The target was an H-NS-like C-terminal domain-containing DNA-binding protein from Thiomonas, with the sequence: MSSYVDLMKQIADLQAQADAMAREEKAAAVLRVKDIMREYGLTLSDLGGMSHASSSRKGVAVPPKYRHPASGALWSGRGQKPRWLREEIAQGRTADEFLIDRVS

The starting binder was an antibody Fv: VH: EVQLVESGGDLVKPGGSLKLSCAASRFTFSKYIMSWVRQTPDKRLEWVATIDQDGDDQYYPDSVKGRFTISRDNAKNTLYLQMSSLRSEDTAMYYCARLEEGALMYWGQGTSVTVSS VL: DVVMTQTPLSLPVSLGDQASISCRSSQSLLHSSGYNYLHWYLQKPGQSPKVLMYKASNRASGVSDRFSGSGSGTDFTLKISRVEAEDLGVYFCSQSLKTPRTFGAGTKLELK

Predicted structure:
Amino acid sequence: MSSYVDLMKQIADLQAQADAMAREEKAAAVLRVKDIMREYGLTLSDLGGMSHASSSRKGVAVPPKYRHPASGALWSGRGQKPRWLREEIAQGRTADEFLIDRVS
Amino acid sequence: EVQLVESGGDLVKPGGSLKLSCAASRFTFSKYIMSWVRQTPDKRLEWVATIDQDGDDQYYPDSVKGRFTISRDNAKNTLYLQMSSLRSEDTAMYYCARLEEGALMYWGQGTSVTVSS
Amino acid sequence: DVVMTQTPLSLPVSLGDQASISCRSSQSLLHSSGYNYLHWYLQKPGQSPKVLMYKASNRASGVSDRFSGSGSGTDFTLKISRVEAEDLGVYFCSQSLKTPRTFGAGTKLELK
């Protein structure tokens, strides 16, 4: 019963979920590192590092259009809907409720 | 005003199949998430299925998953519920509803399904 | 599943009374957006349900300002300031935060 299309859809969903989880975990890890540095009085020079230039993601320049408020996960609006959005839609919320481009 | 009209309810035997329709009018049907909700004879309400705006994703509770299929034809402004392997506990009034803000904002009049030997 | 508990199950009133219906959920209904995904529906005798309140405190279009909703998290209240004959029927609360969407058993508002 599984088709190639079904499997590719599943892979895309898992990848989006993993990306969202990685961002959350990194943010939490940064806070823990800062706490440890404050606790022991560590500085960046103690760690032997200088500020790393931010890495940019290579690929299609499609800006994100939607953001999940709880996880920070992003979606361009193209391709398969991410799992977080499908869960919201199942409950009757629409993608428009999560649009990013909003300035009061 | 938004109009939703269900049809296709009938008396069927256990194990039977039935297809419900919901004709939508007076709004742009394809813009809205749609659901089926049923009210059992004891008057309790139970969610049955939800389908996204373009029909790509469908959602079901465990009680009907694998037996019921929600679908839509946006060109005909019609929502469907294909029911198979019907059981006595599927006896209910079936309502079509338009979802907004997480709520069932508009309901049809319902169509009655009775599953009895 | 999120269990929705309504009290009372039957609420006898006189016309002109204030009425209050409680809905409790087994889990918080507070979404990360800051809204509570708790809704109220009224089913008048012989009719299909109709939305009254959505996201706890928002009145649906055409609903009298005699109705107000309040609460957050797990405890919610629907109040009717002056009961009129057209308010009689069964009131359902429902949550749409977690799958599956679930409903309370209903509160029948009826004349004494």

The site eventually occupied lay mainly on the target's stretch from R86 to E97, where two helical segments flanked the loop G92, R93 and T94. It also took in K81 and residues H68 to A70. Binder residues are marked HC (heavy chain) or LC (light chain) and numbered sequentially along each chain; unmarked residues belong to the target. All contacts and outcomes were derived from the interfaces of computed structures, and none was measured.

## Variant 1

HC D57->R / LC S96->I gave a poorer predicted binder than the starting design, which remained the parent. The replacements reversed a charge in CDR-H2 and put a branched hydrocarbon in CDR-L3. Neither design could be placed reliably on the target, so contacts offered no explanation.

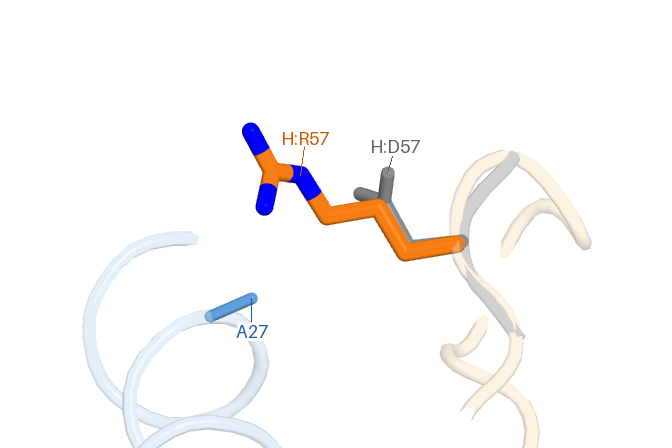
HC D57->R near A27, with the old side chain gray, the new one orange and the target blue. Only one of the repeated predictions is pictured each time, with dashes for its possible hydrogen bonds; only those that persist from model to model count as bonds in the text.

## Variant 2

With HC I33->F, predicted affinity rose sharply. Whereas the parent had no dependable binding position, the new CDR-H1 phenylalanine rested against I89, T94 and A95. Its ring probably anchored the antibody by covering this largely nonpolar patch better than isoleucine could. This variant became the parent.

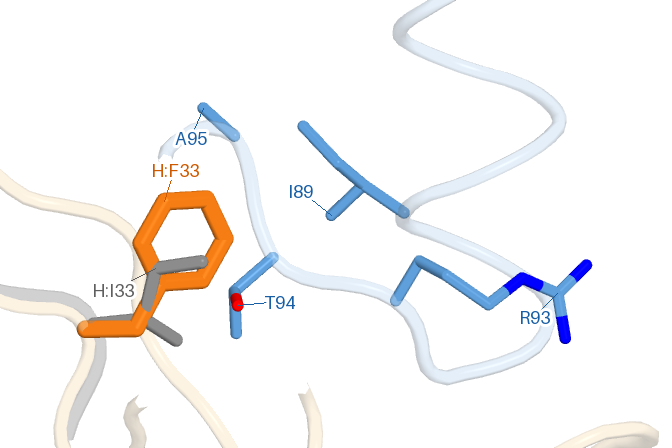
HC I33->F with I89, R93, T94 and A95.

## Variant 3

HC F33->T / HC E101->H was expected to hurt. Threonine kept no consistent hold on the patch the ring had covered. In CDR-H3, histidine only grazed D96 and E97, giving up the glutamate's salt bridge to R102 and backbone hydrogen bond to D96. Any benefit of removing negative charge near those two acids was apparently outweighed.

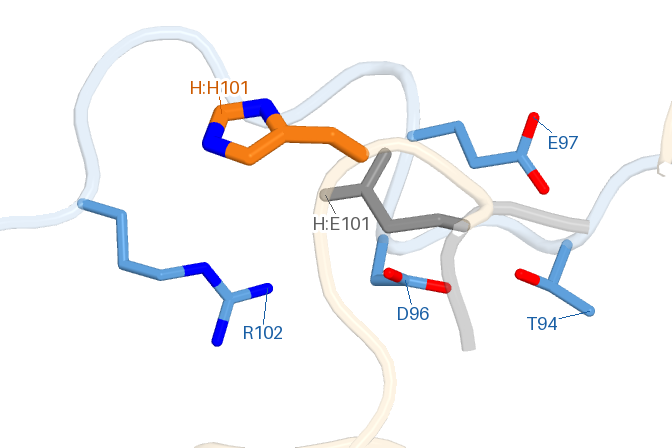
HC E101->H with T94, D96, E97 and R102.

## Variant 4

Predicted affinity fell steeply with HC F33->L / HC D52->T, and the binding position became uncertain. Leucine offered less surface than the ring on I89, T94 and A95, while neutral threonine could not reproduce the salt bridge from HC D52 to K81. Either replacement could have been responsible.

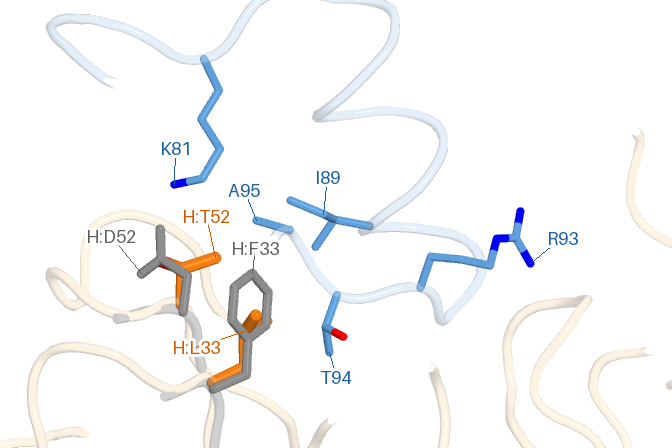
HC F33->L / HC D52->T laid onto the parent's pose, with K81, I89, T94 and A95.

## Variant 5

LC S33->Q / LC T99->Y was predicted to be harmful. Glutamine extended the CDR-L1 contact with P69 to A70. In CDR-L3, tyrosine spread over A90, Q91 and G92, but the position's backbone hydrogen bonds to Q91 disappeared, as did the packing of LC H31 against E88. Broader contact seemed a poor exchange for those interactions.

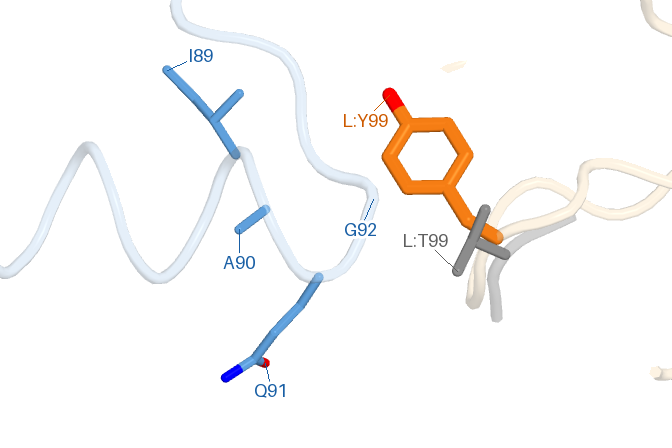
LC T99->Y beside I89, A90, Q91 and G92.

## Variant 6

HC L99->H / LC K55->H made a much poorer predicted binder, with no trustworthy placement. In the parent, the leucine had lain against T94 and the CDR-L2 lysine had formed a salt bridge with E97. Histidine, mostly uncharged at neutral pH, was unlikely to preserve that bridge, although the two replacements were not separated.

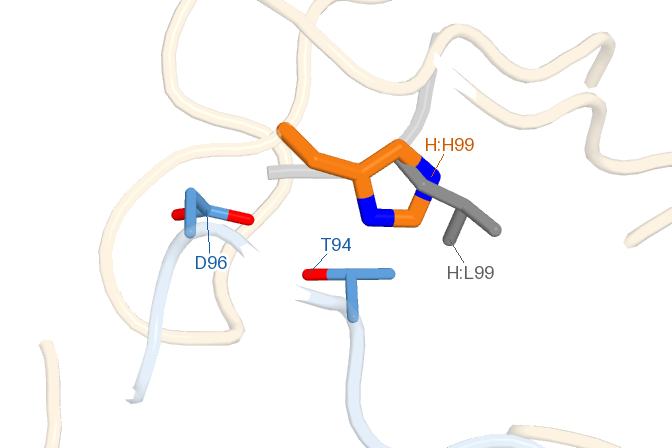
HC L99->H near T94 and D96.

## Variant 7

LC L97->S lowered predicted affinity. Both leucine and serine hydrogen-bonded to R93 through their backbone, so the contacts at this CDR-L3 position did not account for the difference.

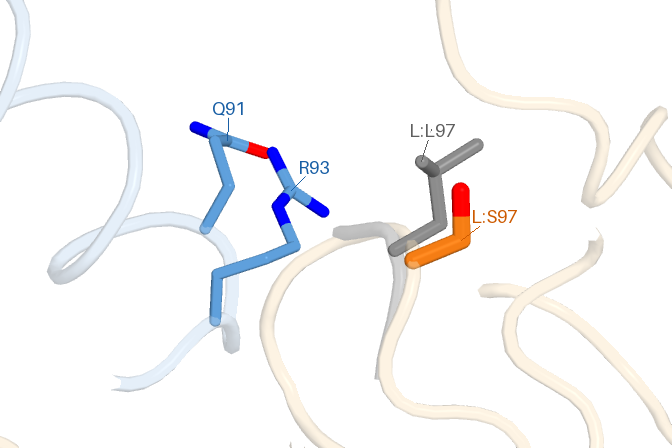
LC L97->S with Q91 and R93.

## Variant 8

On its own, LC T99->L was expected to hurt severely. The threonine had packed against Q91 and held it through backbone hydrogen bonds, whereas the variant could not be positioned with confidence. Threonine's compact, branched shape may have kept CDR-L3 in a conformation suited to that pairing.

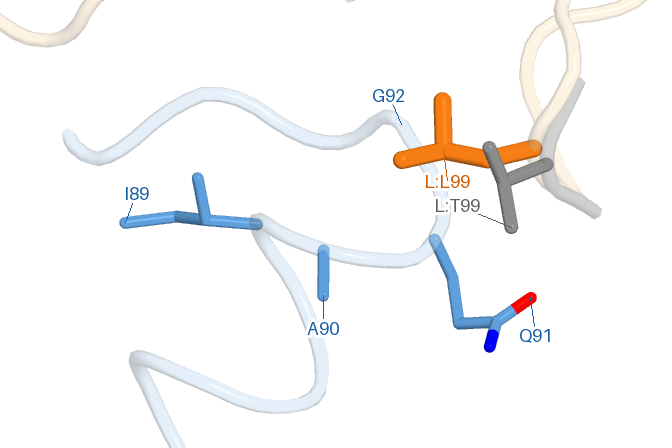
LC T99->L laid onto the parent's pose, beside A90, Q91 and G92.

## Variant 9

HC G102->K / LC Y37->I was predicted to be very harmful, and no reliable complex emerged. The CDR-H3 glycine had made backbone hydrogen bonds to T94 and E97, while the CDR-L1 tyrosine had lain against R93 and E97 and hydrogen-bonded to the latter. Lysine may have crowded this close approach, and isoleucine lacked the tyrosine's reach and hydroxyl.

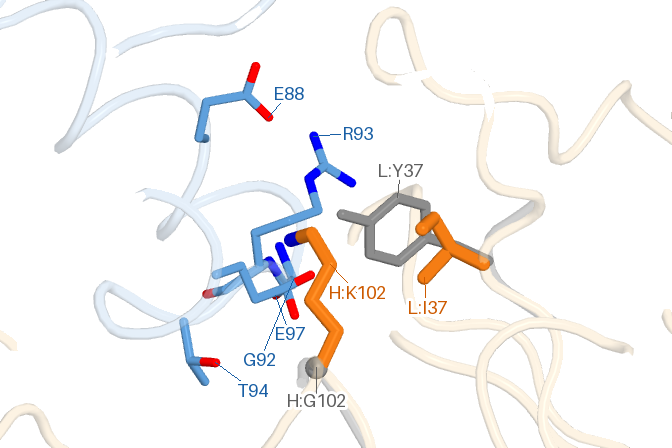
HC G102->K / LC Y37->I laid onto the parent's pose, with R93, T94 and E97.

## Variant 10

HC D52->E / HC Y59->L caused a large fall in predicted affinity and left the binding geometry unresolved. These CDR-H2 positions had supplied, respectively, a salt bridge to K81 and packing against I89 and A90. Although the charge was conserved, a longer acid may have been misaligned, or leucine may have covered the helix less well.

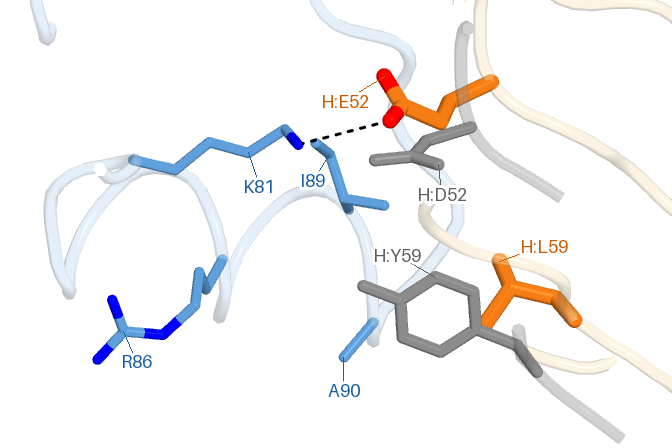
HC D52->E / HC Y59->L with K81, R86, I89 and A90.

## Variant 11

HC F33->W / LC Y37->F gave a far poorer predicted binder, whose position on the target was doubtful. Tryptophan may have been too large for the patch at I89, T94 and A95, and phenylalanine lacked the hydroxyl with which LC Y37 could bond to E97. Keeping both positions aromatic was not sufficient.

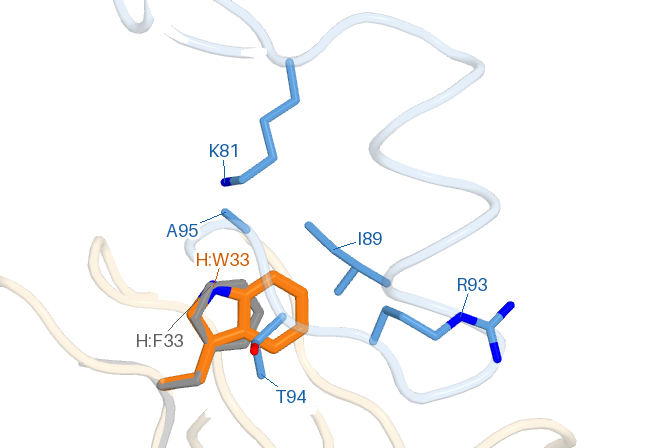
HC F33->W laid onto the parent's pose, with K81, I89, T94 and A95.

## Variant 12

HC L99->A / HC E101->N was expected to help. Asparagine surrendered the salt bridge to R102 but removed a negative charge beside D96 and E97, and its backbone bonded to T94 as well as D96. Alanine only brushed T94, where leucine had packed, and LC S96 gained contact with G92. Relief of repulsion was a plausible cause, though neither replacement was tested alone. Both were carried into the new parent.

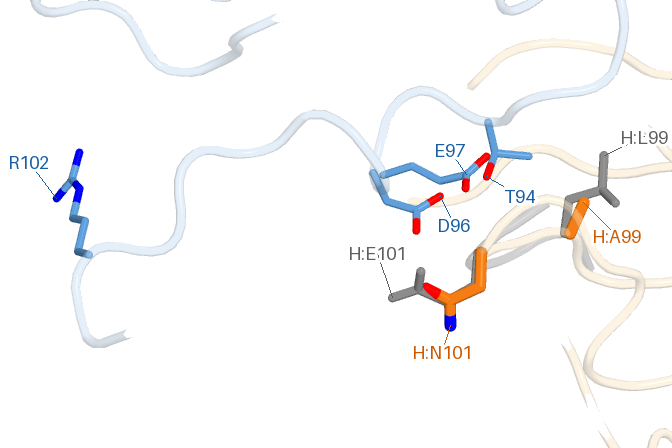
HC L99->A / HC E101->N with T94, D96, E97 and R102.

## Variant 13

Predicted affinity fell markedly with LC L97->Y. Tyrosine retained the backbone hydrogen bond to R93 and added packing against that residue, so the contacts left the loss unexplained. Leucine had now been favored over both a smaller and a larger side chain.

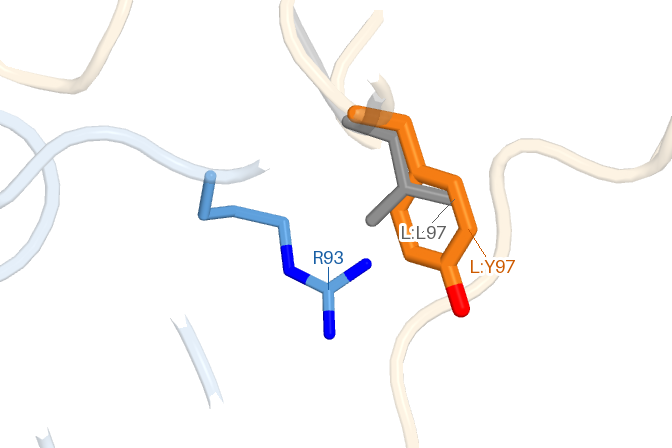
LC L97->Y beside R93.

## Variant 14

HC F33->Y / LC S96->T yielded a poorer predicted binder. Tyrosine still covered I89, T94 and A95, and threonine kept serine's contact with G92 and backbone bond to R93. The unchanged contacts gave no clear reason, though an extra hydroxyl or methyl group might have fitted poorly.

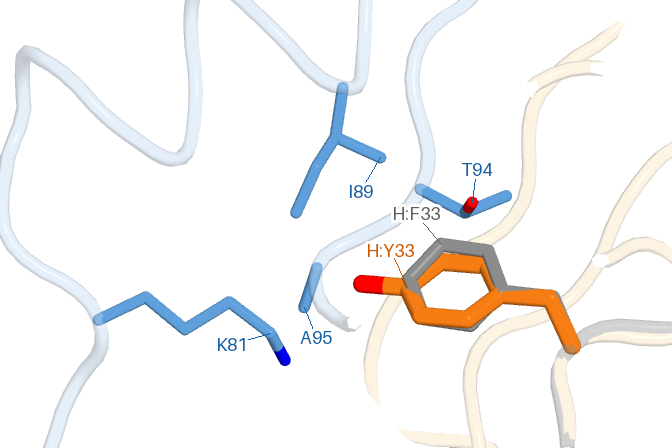
HC F33->Y with K81, I89, T94 and A95.

## Variant 15

HC D56->T / HC G102->S yielded a better predicted binder. Glycine had bonded to T94 and E97 through its backbone alone. Serine kept the backbone bond to T94, used its hydroxyl to reach E97 and the backbone of T94, and packed against R93 and E97. Neither residue at HC position 56 engaged the target consistently, making serine the likelier contributor, although it was not isolated. The variant became the parent with both replacements.

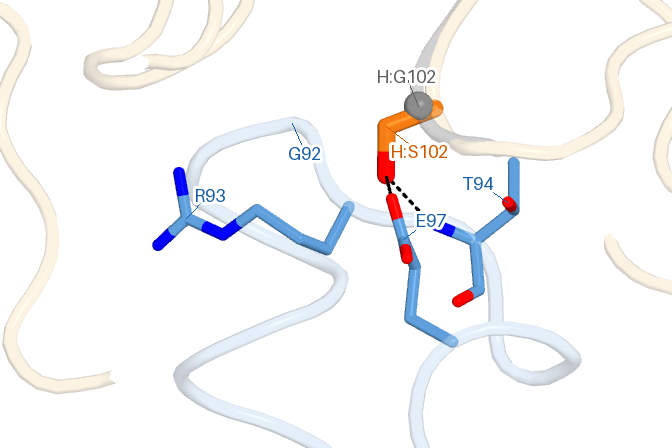
HC G102->S with G92, R93, T94 and E97.

## Variant 16

HC F33->T / LC T99->N was predicted to be harmful. The heavy-chain threonine reached T94 but left I89 and A95, and HC E100 came close to the like-charged D96. Asparagine preserved the backbone pairing and packing with Q91, exchanging the bond to that residue's side chain for one to the backbone of A90. Loss of the ring was a plausible cost, as in variant 3.

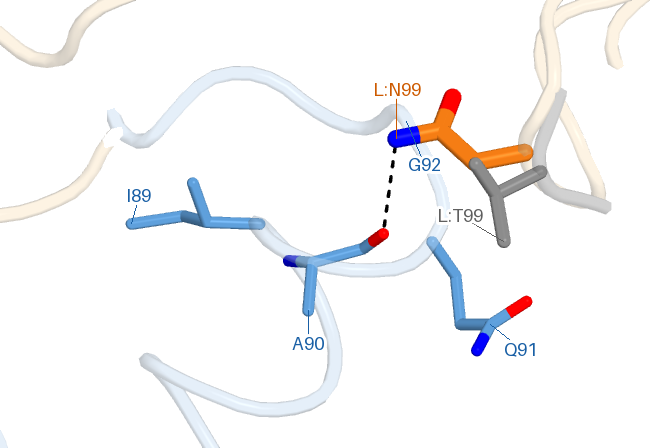
LC T99->N beside I89, A90, Q91 and G92.

## Variant 17

With HC Y59->R / HC N101->E, predicted affinity dropped sharply. Arginine touched A90 but lost the tyrosine's contact with I89. Glutamate recovered the salt bridge to R102 while again placing negative charge beside D96 and E97.

The changes spread further: HC D57 lost its salt bridge to K81, and LC K55 approached the like-charged R102. HC S102 traded its side-chain bonds to E97 and the T94 backbone for one to the G92 backbone. The restored bridge apparently could not offset these disturbances.

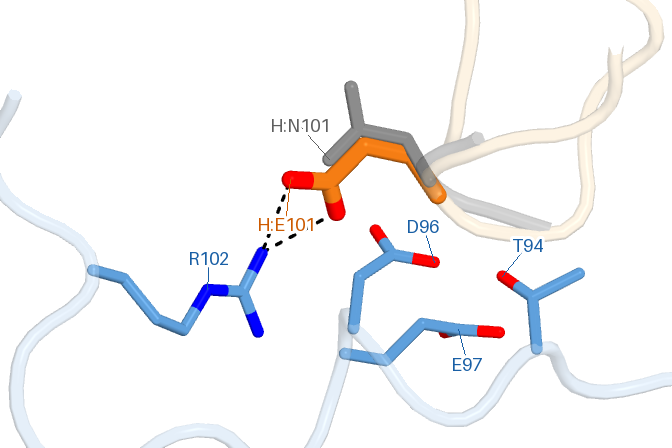
HC N101->E with T94, D96, E97 and R102.

## Variant 18

LC S96->N / LC T99->L was expected to hurt greatly. Asparagine kept the backbone bond to R93 and added a bond to the backbone of G92. Leucine lay across A90, Q91 and G92 and retained the backbone pairing with Q91, but the bond to that glutamine's side chain was lost, as was the backbone bond from HC N101 to T94. Variant 8 suggested that leucine alone could account for much of the fall.

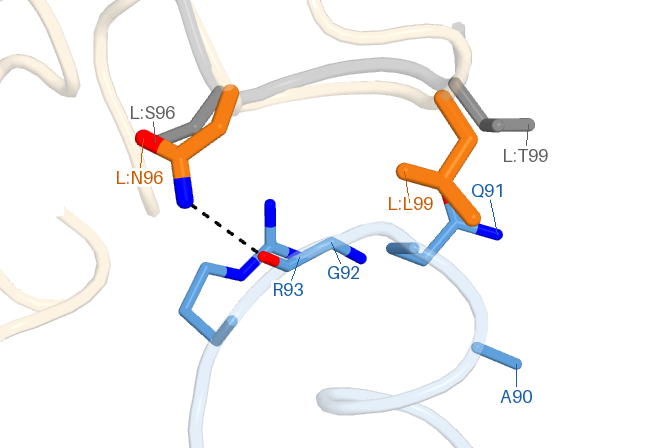
LC S96->N / LC T99->L with A90, Q91, G92 and R93.

## The resulting interface

The best design was variant 15, which carried HC I33->F / HC D56->T / HC L99->A / HC E101->N / HC G102->S and an unchanged light chain. It was a far better predicted binder than the start, and its interface was modelled with moderate confidence.

Its sequence was: VH: EVQLVESGGDLVKPGGSLKLSCAASRFTFSKYFMSWVRQTPDKRLEWVATIDQDGTDQYYPDSVKGRFTISRDNAKNTLYLQMSSLRSEDTAMYYCARAENSALMYWGQGTSVTVSS VL: DVVMTQTPLSLPVSLGDQASISCRSSQSLLHSSGYNYLHWYLQKPGQSPKVLMYKASNRASGVSDRFSGSGSGTDFTLKISRVEAEDLGVYFCSQSLKTPRTFGAGTKLELK

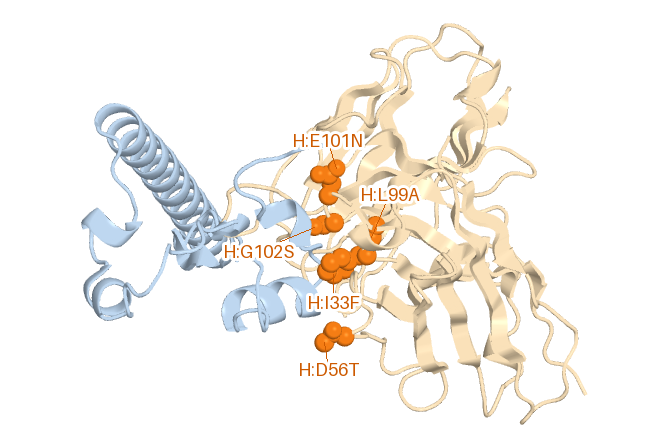
The final complex, with the target pale blue, the binder pale orange and side chains that differ from the start as orange spheres.

The predictions favored aromatic cover for the target's nonpolar surface. The clearest case was phenylalanine at HC position 33, over I89, T94 and A95, with HC Y59 alongside on I89 and A90. Complementary charges surrounded this patch: HC D52 and HC D57 met K81, HC D57 also met R86, and LC K55 met E97. Facing the stretch from T94 to E97, the preferred CDR-H3 residues were compact and neutral, namely HC A99, HC N101 and the hydroxyl-bearing HC S102, although each arrived as part of a pair.

In the light chain, the predictions favored keeping the original residues. The backbone from LC S96 to LC T99 bonded to R93 and Q91, with LC L97 and LC T99 preferred over every alternative tried. LC Y37 supplied a ring against R93 and E97, LC H31 a hydrogen bond to E88, and LC S33 a small side chain against P69.

The changes they disfavored, often judged in pairs, were an acid beside D96 and E97, substitutes for the aromatic or salt-bridging residues, and bulkier side chains in CDR-L3, where even variants that gained contacts had lower predicted affinity.